# Side-chain changes in an antibody Fv designed against a pyridoxamine 5'-phosphate oxidase family protein

The target, a pyridoxamine 5'-phosphate oxidase family protein from a Chloroflexota bacterium (possibly one domain of it), had the sequence: MTSPRAGRPHMPGYGIATGQEGILPWEWAQKRLENTRNYFVVSSRPDGRPHVMPVWALWLDGLLWFSTARTSTKARNLLANPQISVAVEHGDEAVILEGTAIVEEDHDVLEPVWAAYKAKYEWDVTGESMFFVTPRLVFAFIESSEQFAATATRWRFL

The starting antibody Fv was: VH: QVQLVQSGAEVKKPGSSVKVSCKASGGNTFLLTISWVRQAPGQGLEWMGGIVTISDKANYAQKFQGRVTITADESTSTAYMELSSLRSEDTAVYYCARRKLDTSSLALFYWGRGTLVTVSS VL: DIQMTQSPSTLSASVGDRVTITCRASEGGDSSFAWYQQKPGKAPKLLIYKASTLQSGVPSRFSGSRSGTEFTLTISSLQPDDFATYYCQQKRPGLYTFGGGTKVEIK

Predicted complex (target, then binder):
């Protein structure tokens, strides 16, 4: 996956810096996506009402992978509308990903994902299909009066 | 839309090797998987093999095992297929193909235009 | 390697005819199965994926169906643009397989 383009989030009234100085490196976001234990997945119901649920997930090769029952509300929502938001559980160093989620069913692709999931969570999902999220936008914020406006960063993918 | 751009036609002698490239451009250029499919003149489609980029694991059709090597480099969004010990019956159009990454299907949505490899003395 | 059985290999038909092409495949989910159209000198073009879902831009006269391991491509009223060779395809672990092809010719 090629490196995304870094810039600033659009947040009028927050004093967000307009220059490049203080933009967080993409590696900063990647480490938090890798090292977070719990993530919140946001999907849309058919009537547009949001649905938010915690999941276990993997950041692997620039994609976010998670397992969920195919009959769950989040799975049914994503099968109907693949638009998704994912936030890491930490609000003080927030990373928020927007993109599309689809089910992977190809065992050739899933084998290394199952192994990494088992390594991270000591929980075996071998044989299950999984969702993967292709990012479009990622946002990062540091909860600090000194850093928030200076370091707020948005990464744009293709 | 994603386009798969293949290297140009090649003329080869029996016993030599050929390496064909396939670069994804436009849209989402992440490969994830790439398949190679050939078609000899007047013949059907024949899957040669494919690669999963997460693991760098290639799988090959039994007919080509030992003669074909498939590799990929996600940093350049490019896959390669190398066929060795060429024979006249390897004269064919060689296609690369990829699935769509925003649809839960294993179908090959994107195809290169093909690379003609001619093996003659 | 396991090969799909596609029939017929050649089919002569007239404009307006209903055309049916079949493939026998291995067990597997709908997501692994597809139909392609190919015209001379061109790359294959996806027509149907997930056994029965039409690809964007494919005319509604094309349809796909499944009964067990038997997959069917139907053209409800053949048009001049439909004279081509058709292939079915299945993905299994470590293996894509194609049917032998069906050439649809002008009668």
């Amino acid at each position: 996956m090629t490196s995304p383009r870094a810039g600033r989030p659009h947040m009028p009234g927050y004093g967000i810096a307009t220059g490049q100085e203080g933009i967080l490196p993409w590696e900063w976001a990647q480490k938090r996506l890798e090292n977070t234990r719990n993530y919140f997945v946001v999907s849309s119901r058919p009537d547009g009402r949001p649905h938010v649920m915690p999941v276990w997930a993997l950041w692997l090769d620039g994609l976010l992978w998670f397992s969920t029952a195919r009959t769950s509300t989040k799975a049914r929502n994503l099968l109907a509308n693949p638009q998704i938001s994912v936030a890491v559980e930490h609000g003080d160093e927030a990373v928020i990903l927007e993109g599309t989620a689809i089910v992977e069913e190809d065992h050739d692709v899933l084998e290394p994902v199952w192994a990494a999931y088992k390594a991270k969570y000591e929980w075996d999902v071998t044989g299950e299909s999984m969702f993967f999220v292709t990012p479009r936008l990622v946002f990062a914020f540091i909860e600090s009066s000194e850093q928030f406006a200076a370091t707020a960063t948005r990464w744009r993918f293709l | 839309q994603v386009q798969l751009v293949q290297s140009g036609a090649e003329v080869k002698k029996p016993g030599s090797s050929v390496k064909v490239s396939c670069k994804a451009s436009g849209g989402n250029t992440f490969l994830l998987t790439i398949s190679w499919v050939r078609q000899a003149p007047g013949q059907g489609l024949e899957w040669m093999g494919g690669i999963v980029t997460i693991s760098d694991k290639a799988n090959y059709a039994q007919k080509f095992q030992g003669r074909v090597t498939i590799t990929a480099d996600e940093s350049t969004s490019t896959a390669y297929m190398e066929l060795s010990s060429l024979r006249s019956e390897d004269t064919a159009v060689y296609y690369c193909a990829r699935r769509k990454l925003d649809t839960s299907s294993l179908a090959l949505f994107y195809w290169g235009r093909g690379t003609l490899v001619t093996v003659s003395s | 390697d396991i090969q799909m059985t596609q029939s017929p290999s050649t089919l002569s038909a007239s404009v307006g005819d209903r055309v049916t092409i079949t493939c026998r495949a291995s067990e597997g989910g709908d997501s692994s199965f597809a139909w392609y159209q190919q015209k001379p000198g061109k790359a294959p073009k996806l027509l149907i994926y997930k056994a029965s879902t039409l690809q964007s831009g494919v005319p509604s006269r094309f349809s796909g169906s499944r009964s067990g391991t038997e997959f069917t491509l139907t053209i409800s009223s053949l048009q001049p643009d439909d004279f081509a060779t058709y292939y079915c395809q299945q993905k299994r672990p470590g293996l894509y397989t194609f049917g032998g092809g069906t050439k649809v010719e002008i009668k």

The site was a largely acidic surface with a hydrophobic patch. Target residues E104, E105, D106, D108 and E111 formed a charged stretch running from a strand, through a loop, into a helix. Nonpolar surface came from V109, P112 and V113 on the helix and from strand residues including L63, W65, I102 and F132, with M1, D61 and G62 in nearby loops.

Binder residues are labelled heavy or light and numbered sequentially along each chain; unlabelled residues belong to the target. All structures, and all gains, losses and neutral effects, were computational estimates rather than measurements. Each mutant was made from, and compared with, the best design so far, termed the incumbent.

## 1. Heavy S55->I and R99->I

Heavy S55->I in CDR-H2 and heavy R99->I in CDR-H3 were together predicted to impair binding severely. In the starting design, heavy S55 lay against target P112, and heavy R99 formed a salt bridge with E104. The mutant could not be placed reliably on the target. Isoleucine cannot pair with a carboxylate, making the lost charge a plausible cause, although crowding at P112 may also have contributed.

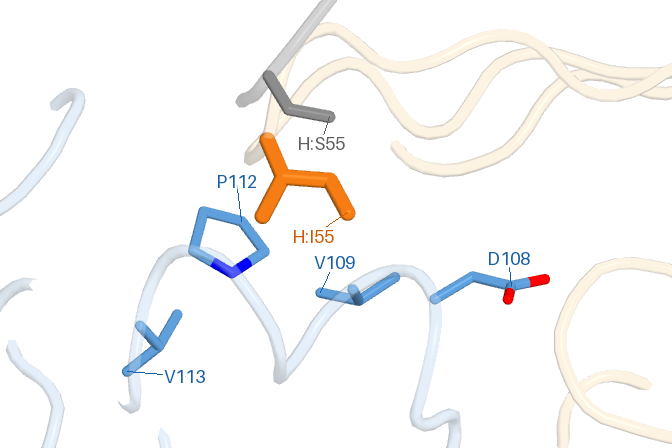
Heavy S55->I overlaid on the earlier pose, with the old side chain gray, the new one orange, and target D108, V109, P112 and V113 blue. Each close-up shows one of several predicted models, with close polar atoms joined by dashes; some don't hold up in repeat predictions, and the text doesn't count them.

## 2. Heavy S104->P and L106->F

The CDR-H3 changes heavy S104->P and L106->F produced a large predicted loss. Heavy S104 had touched target V103 and hydrogen-bonded to its backbone, while heavy L106 rested against D106. No dependable binding mode emerged afterwards. Proline donates no hydrogen bond and restricts the loop, and phenylalanine needs more room than leucine, so either could have disturbed the fit.

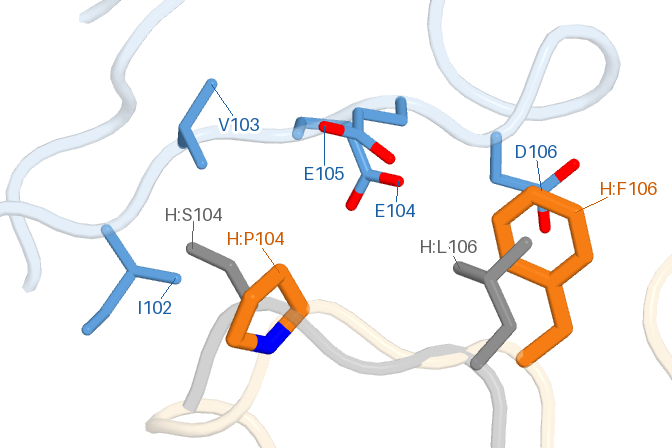
Heavy S104->P and L106->F beside the target segment from I102 to D106.

## 3. Heavy G27->D, I54->A and L101->A

With heavy G27->D, I54->A and L101->A, one change in each heavy CDR, predicted binding was greatly reduced. Heavy I54 had packed against target W65 and P112, whereas heavy G27 only grazed L158, and heavy L101 brushed I102, F132 and T134. The mutant's placement was uncertain. Shortening heavy I54 probably sacrificed hydrophobic contact, but its effect could not be separated from the others.

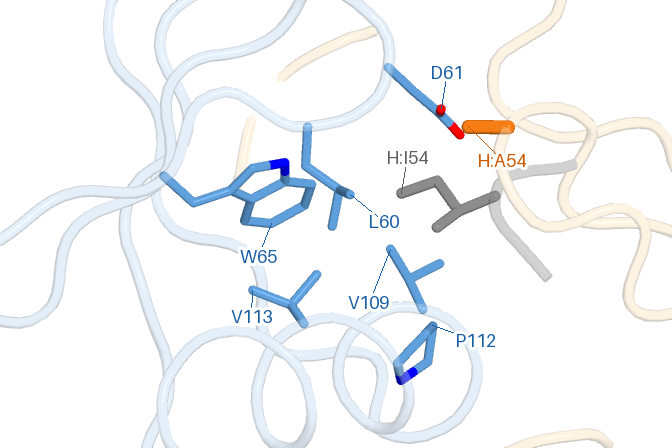
Heavy I54->A overlaid on the earlier pose, near target D61, W65 and P112.

## 4. Heavy L32->K, V52->N and I54->N

The mutant carrying heavy L32->K, V52->N and I54->N was far less likely to bind, by the model. Heavy L32 in CDR-H1 had contacted target V109, and in CDR-H2 heavy V52 had covered D108 and V109 while heavy I54 met W65 and P112. With all three made polar, no convincing complex was obtained. This mostly nonpolar patch presumably offered little compensation for stripping water from lysine and asparagine.

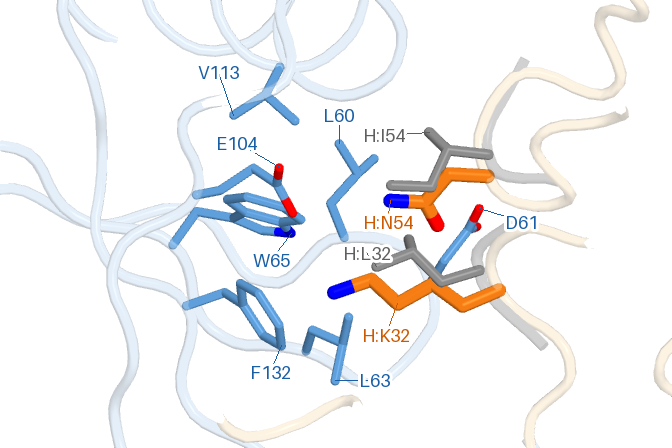
Heavy L32->K and I54->N overlaid on the earlier pose, with target L63, W65 and F132 among the residues drawn.

## 5. Heavy S104->V and L106->S

Combining heavy S104->V with heavy L106->S was predicted to be deleterious. The valine lay against target V103 and E105 but, having no hydroxyl, lost the hydrogen bond to the V103 backbone. The new serine still touched D106, and heavy L101 and D102 gained packing against F132 and I102, respectively. These additions apparently did not repay the loss of the hydrogen bond, the leucine's bulk, or both.

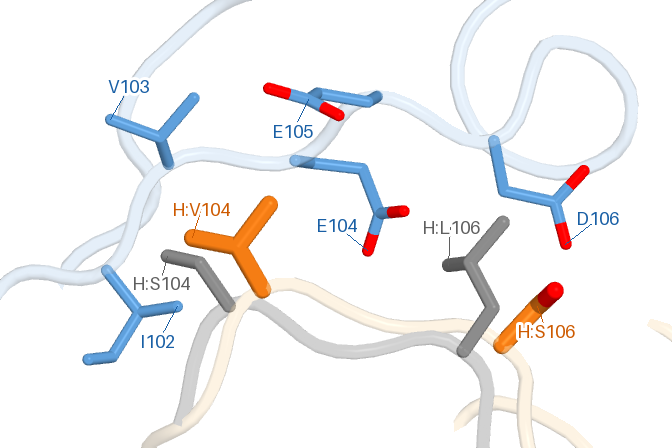
Heavy S104->V and L106->S alongside target V103, E105 and D106.

## 6. Heavy I54->V and light S31->G

Predicted binding fell sharply with heavy I54->V and light S31->G. The isoleucine had contacted target W65 and P112, and the CDR-L1 serine had hydrogen-bonded to E105. The model found no reliable arrangement for the mutant. Valine is only one carbon smaller than isoleucine, but may have filled the patch less well, while glycine removed a hydroxyl and could have loosened its loop.

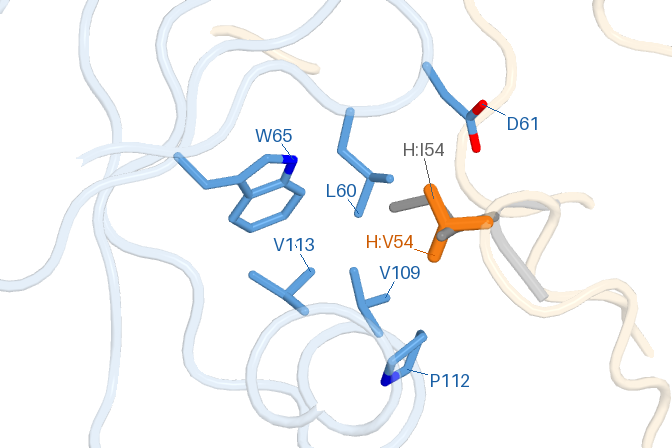
Heavy I54->V near target W65, V109 and P112.

## 7. Heavy F30->R and I54->L

Heavy F30->R with heavy I54->L gave a predicted gain, and this mutant became the incumbent. In CDR-H1, the arginine preserved the phenylalanine's contacts with target M1 and L63 and added a hydrogen bond to the D61 backbone. The leucine kept W65, with D61 replacing P112 as its other partner, and heavy K57 gained a salt bridge to E111. Arginine may have suited its position by combining a long aliphatic stem with a hydrogen-bonding tip, although neither change was tested alone.

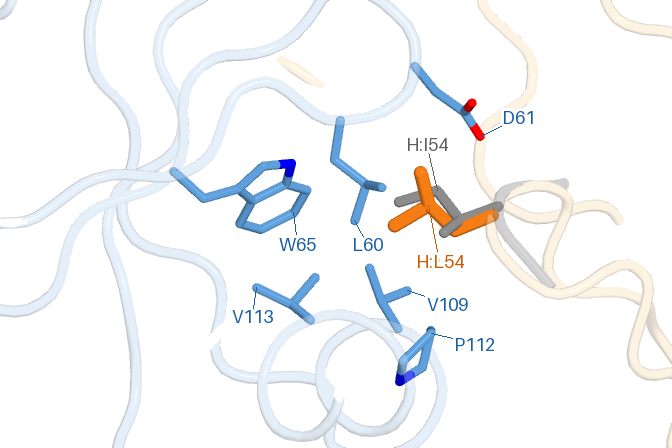
Heavy I54->L near target D61, W65 and P112.

## 8. Heavy L101->M and A107->S

Heavy L101->M and A107->S, both in CDR-H3, were predicted to be roughly neutral and were not retained. The leucine had only skimmed target I102 and F132, whereas methionine settled against F132. Heavy position 107 made no persistent contact in either form. Heavy V52 meanwhile lost its packing against V109, so one hydrophobic contact may simply have been traded for another.

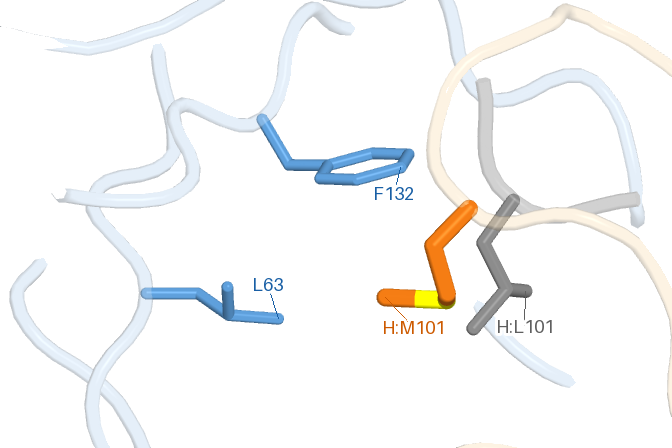
Heavy L101->M with target L63 and F132.

## 9. Heavy S55->A and R99->M

A large predicted loss followed heavy S55->A and R99->M. The original residues had supplied the contact with target P112 and the salt bridge to E104, and the mutant had no well-defined position on the target. Alanine is unlikely to crowd its neighbours, and methionine retains much of arginine's length. As in the first mutant, the missing charge was therefore a likely explanation, though both mutants also removed the hydroxyl of heavy S55.

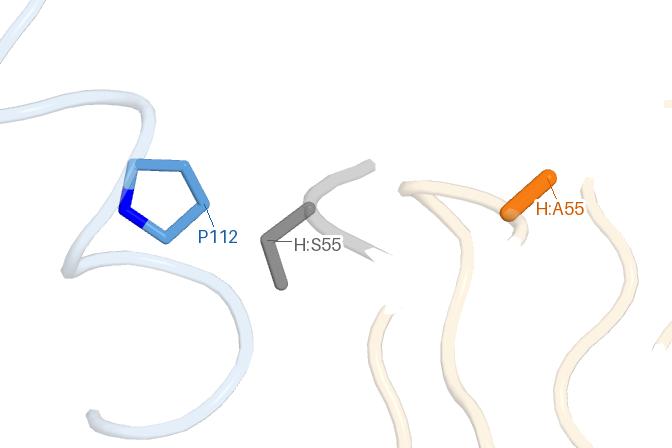
Heavy S55->A overlaid on the earlier pose, beside target P112.

## 10. Heavy L32->F and V52->F

Introducing heavy L32->F and V52->F was predicted to be strongly deleterious. Heavy F32 reached target L63, W65 and F132 in addition to V109, and heavy F52 touched V109 and P112 instead of D108 and V109. Heavy L54, however, lost W65. The two rings may have displaced that leucine, suggesting that fit mattered more here than how much of the patch was touched.

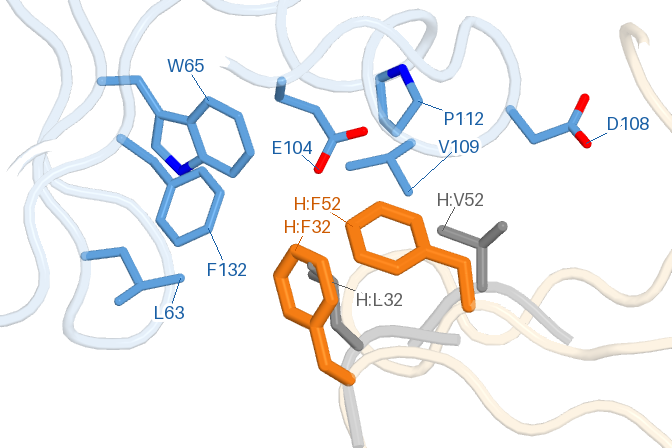
Heavy L32->F and V52->F among target L63, W65, V109, P112 and F132.

## 11. Heavy T33->S, light S32->Y and light F33->L

Predicted binding was improved by heavy T33->S together with light S32->Y and F33->L, and all three were carried forward. Heavy position 33 remained in marginal contact with target D106 and V109, and light position 33 had no stable contact before or after. The tyrosine in CDR-L1 packed against E105, which the serine had not engaged. Its longer reach offered the simplest explanation, although the other changes might have adjusted loop shape.

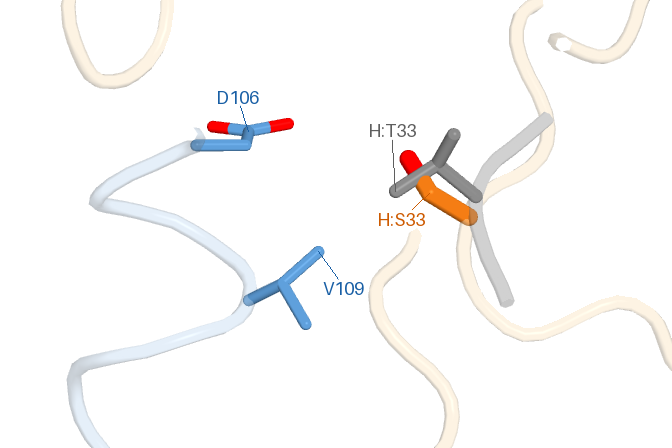
Heavy T33->S near target D106 and V109.

## 12. Heavy R30->F and T103->I

Heavy R30->F and T103->I made the design much less likely to bind, by the model. In the incumbent, heavy R30 touched target M1 and L63 and hydrogen-bonded to the backbones of D61 and G62, while heavy T103 in CDR-H3 scarcely reached I102. The mutant could not be positioned with confidence. Losing those hydrogen bonds may have mattered, but phenylalanine had been accommodated in the starting design, so the isoleucine or the altered background probably contributed.

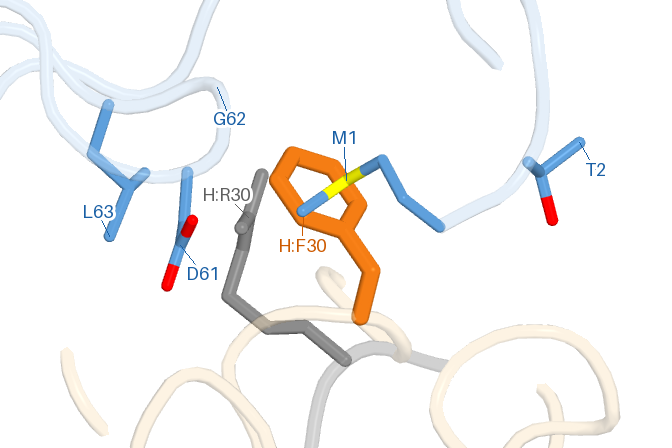
Heavy R30->F overlaid on the earlier pose, with target M1, D61, G62 and L63.

## 13. Heavy F109->Y and light S31->N

Heavy F109->Y and light S31->N were jointly predicted to be beneficial, giving a new incumbent. Neither position, in CDR-H3 and CDR-L1 respectively, held a lasting target contact before or after; light S31 had by then lost its hydrogen bond to E105. Elsewhere, heavy R30 ceased to pack against M1. The contacts did not explain the gain.

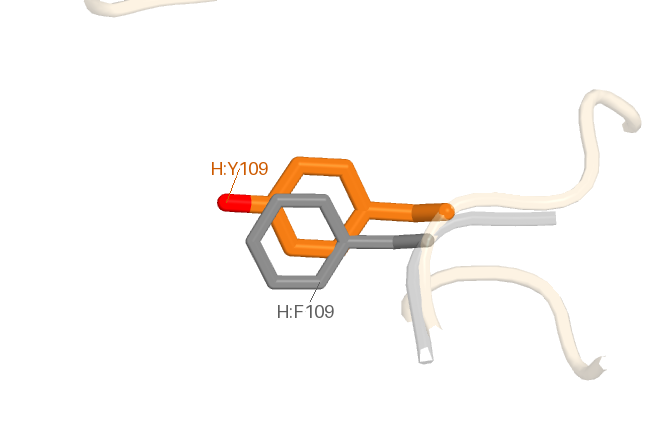
Heavy F109->Y, with no target residue close enough to be drawn.

## 14. Heavy D102->E and light G29->D

Heavy D102->E and light G29->D left predicted binding essentially unchanged, and the incumbent was kept. Either acid in CDR-H3 only brushed target I102, and light position 29 in CDR-L1 stayed without a steady partner. Packing appeared between heavy R30 and M1 and between light Y32 and E105, without net benefit. The changed positions may have been too peripheral to matter much.

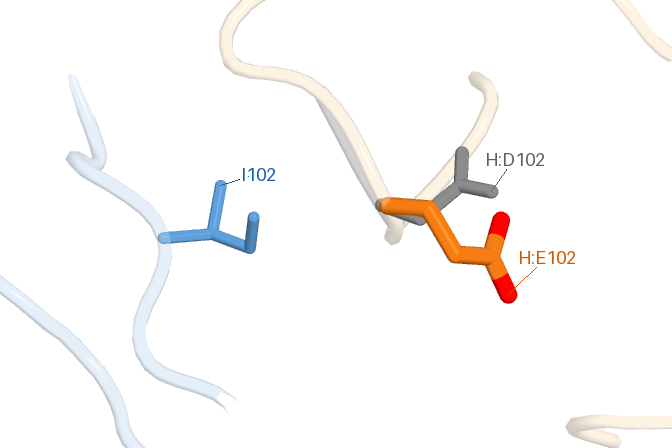
Heavy D102->E beside target I102.

## The resulting design and the preferences of the site

The best design was mutant 13: VH: QVQLVQSGAEVKKPGSSVKVSCKASGGNTRLLSISWVRQAPGQGLEWMGGIVTLSDKANYAQKFQGRVTITADESTSTAYMELSSLRSEDTAVYYCARRKLDTSSLALYYWGRGTLVTVSS VL: DIQMTQSPSTLSASVGDRVTITCRASEGGDNYLAWYQQKPGKAPKLLIYKASTLQSGVPSRFSGSRSGTEFTLTISSLQPDDFATYYCQQKRPGLYTFGGGTKVEIK

It carried heavy F30->R, T33->S, I54->L and F109->Y, with light S31->N, S32->Y and F33->L. Its predicted binding was greatly improved over the start, and its interface was modelled with confidence.

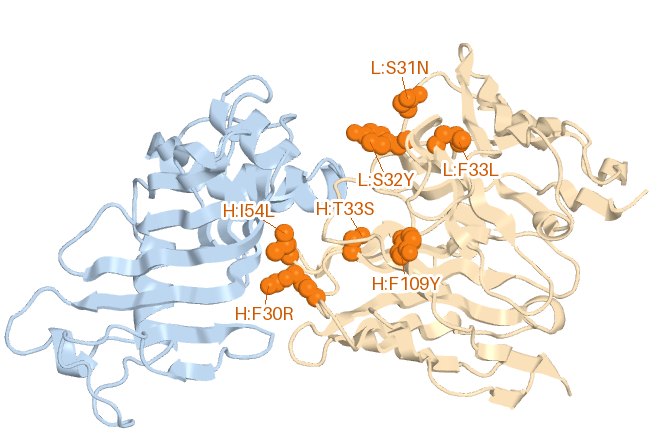
The final complex, with the target pale blue, the binder pale orange and side chains that differ from the start as orange spheres.

Along the acidic stretch, the predictions favored positive charges and hydrogen-bond donors. Heavy R99 paired with target E104, light K50 with E105, and light K91 with D106 and D108. In the final complex, light Y32 hydrogen-bonded to E105, and the backbone of light G94 to D108. The target's backbone offered further anchors, at D61 for heavy R30, at V103 for heavy S104, and at M1 for the backbone of heavy framework residue E74.

Over the hydrophobic patch, the predictions favored medium-sized aliphatic side chains, with heavy L32 and V52 against V109 and heavy L54 against W65 and, in the final complex, P112. Small heavy S55 also met P112, and heavy L106 lay against D106. Because changes were always combined, individual preferences remained inferences. With that qualification, the predictions argued against shrinking the aliphatic cluster, making it polar or filling it with aromatic rings, and against removing the charge of heavy R99 or the hydrogen-bonding groups of heavy R30 and S104.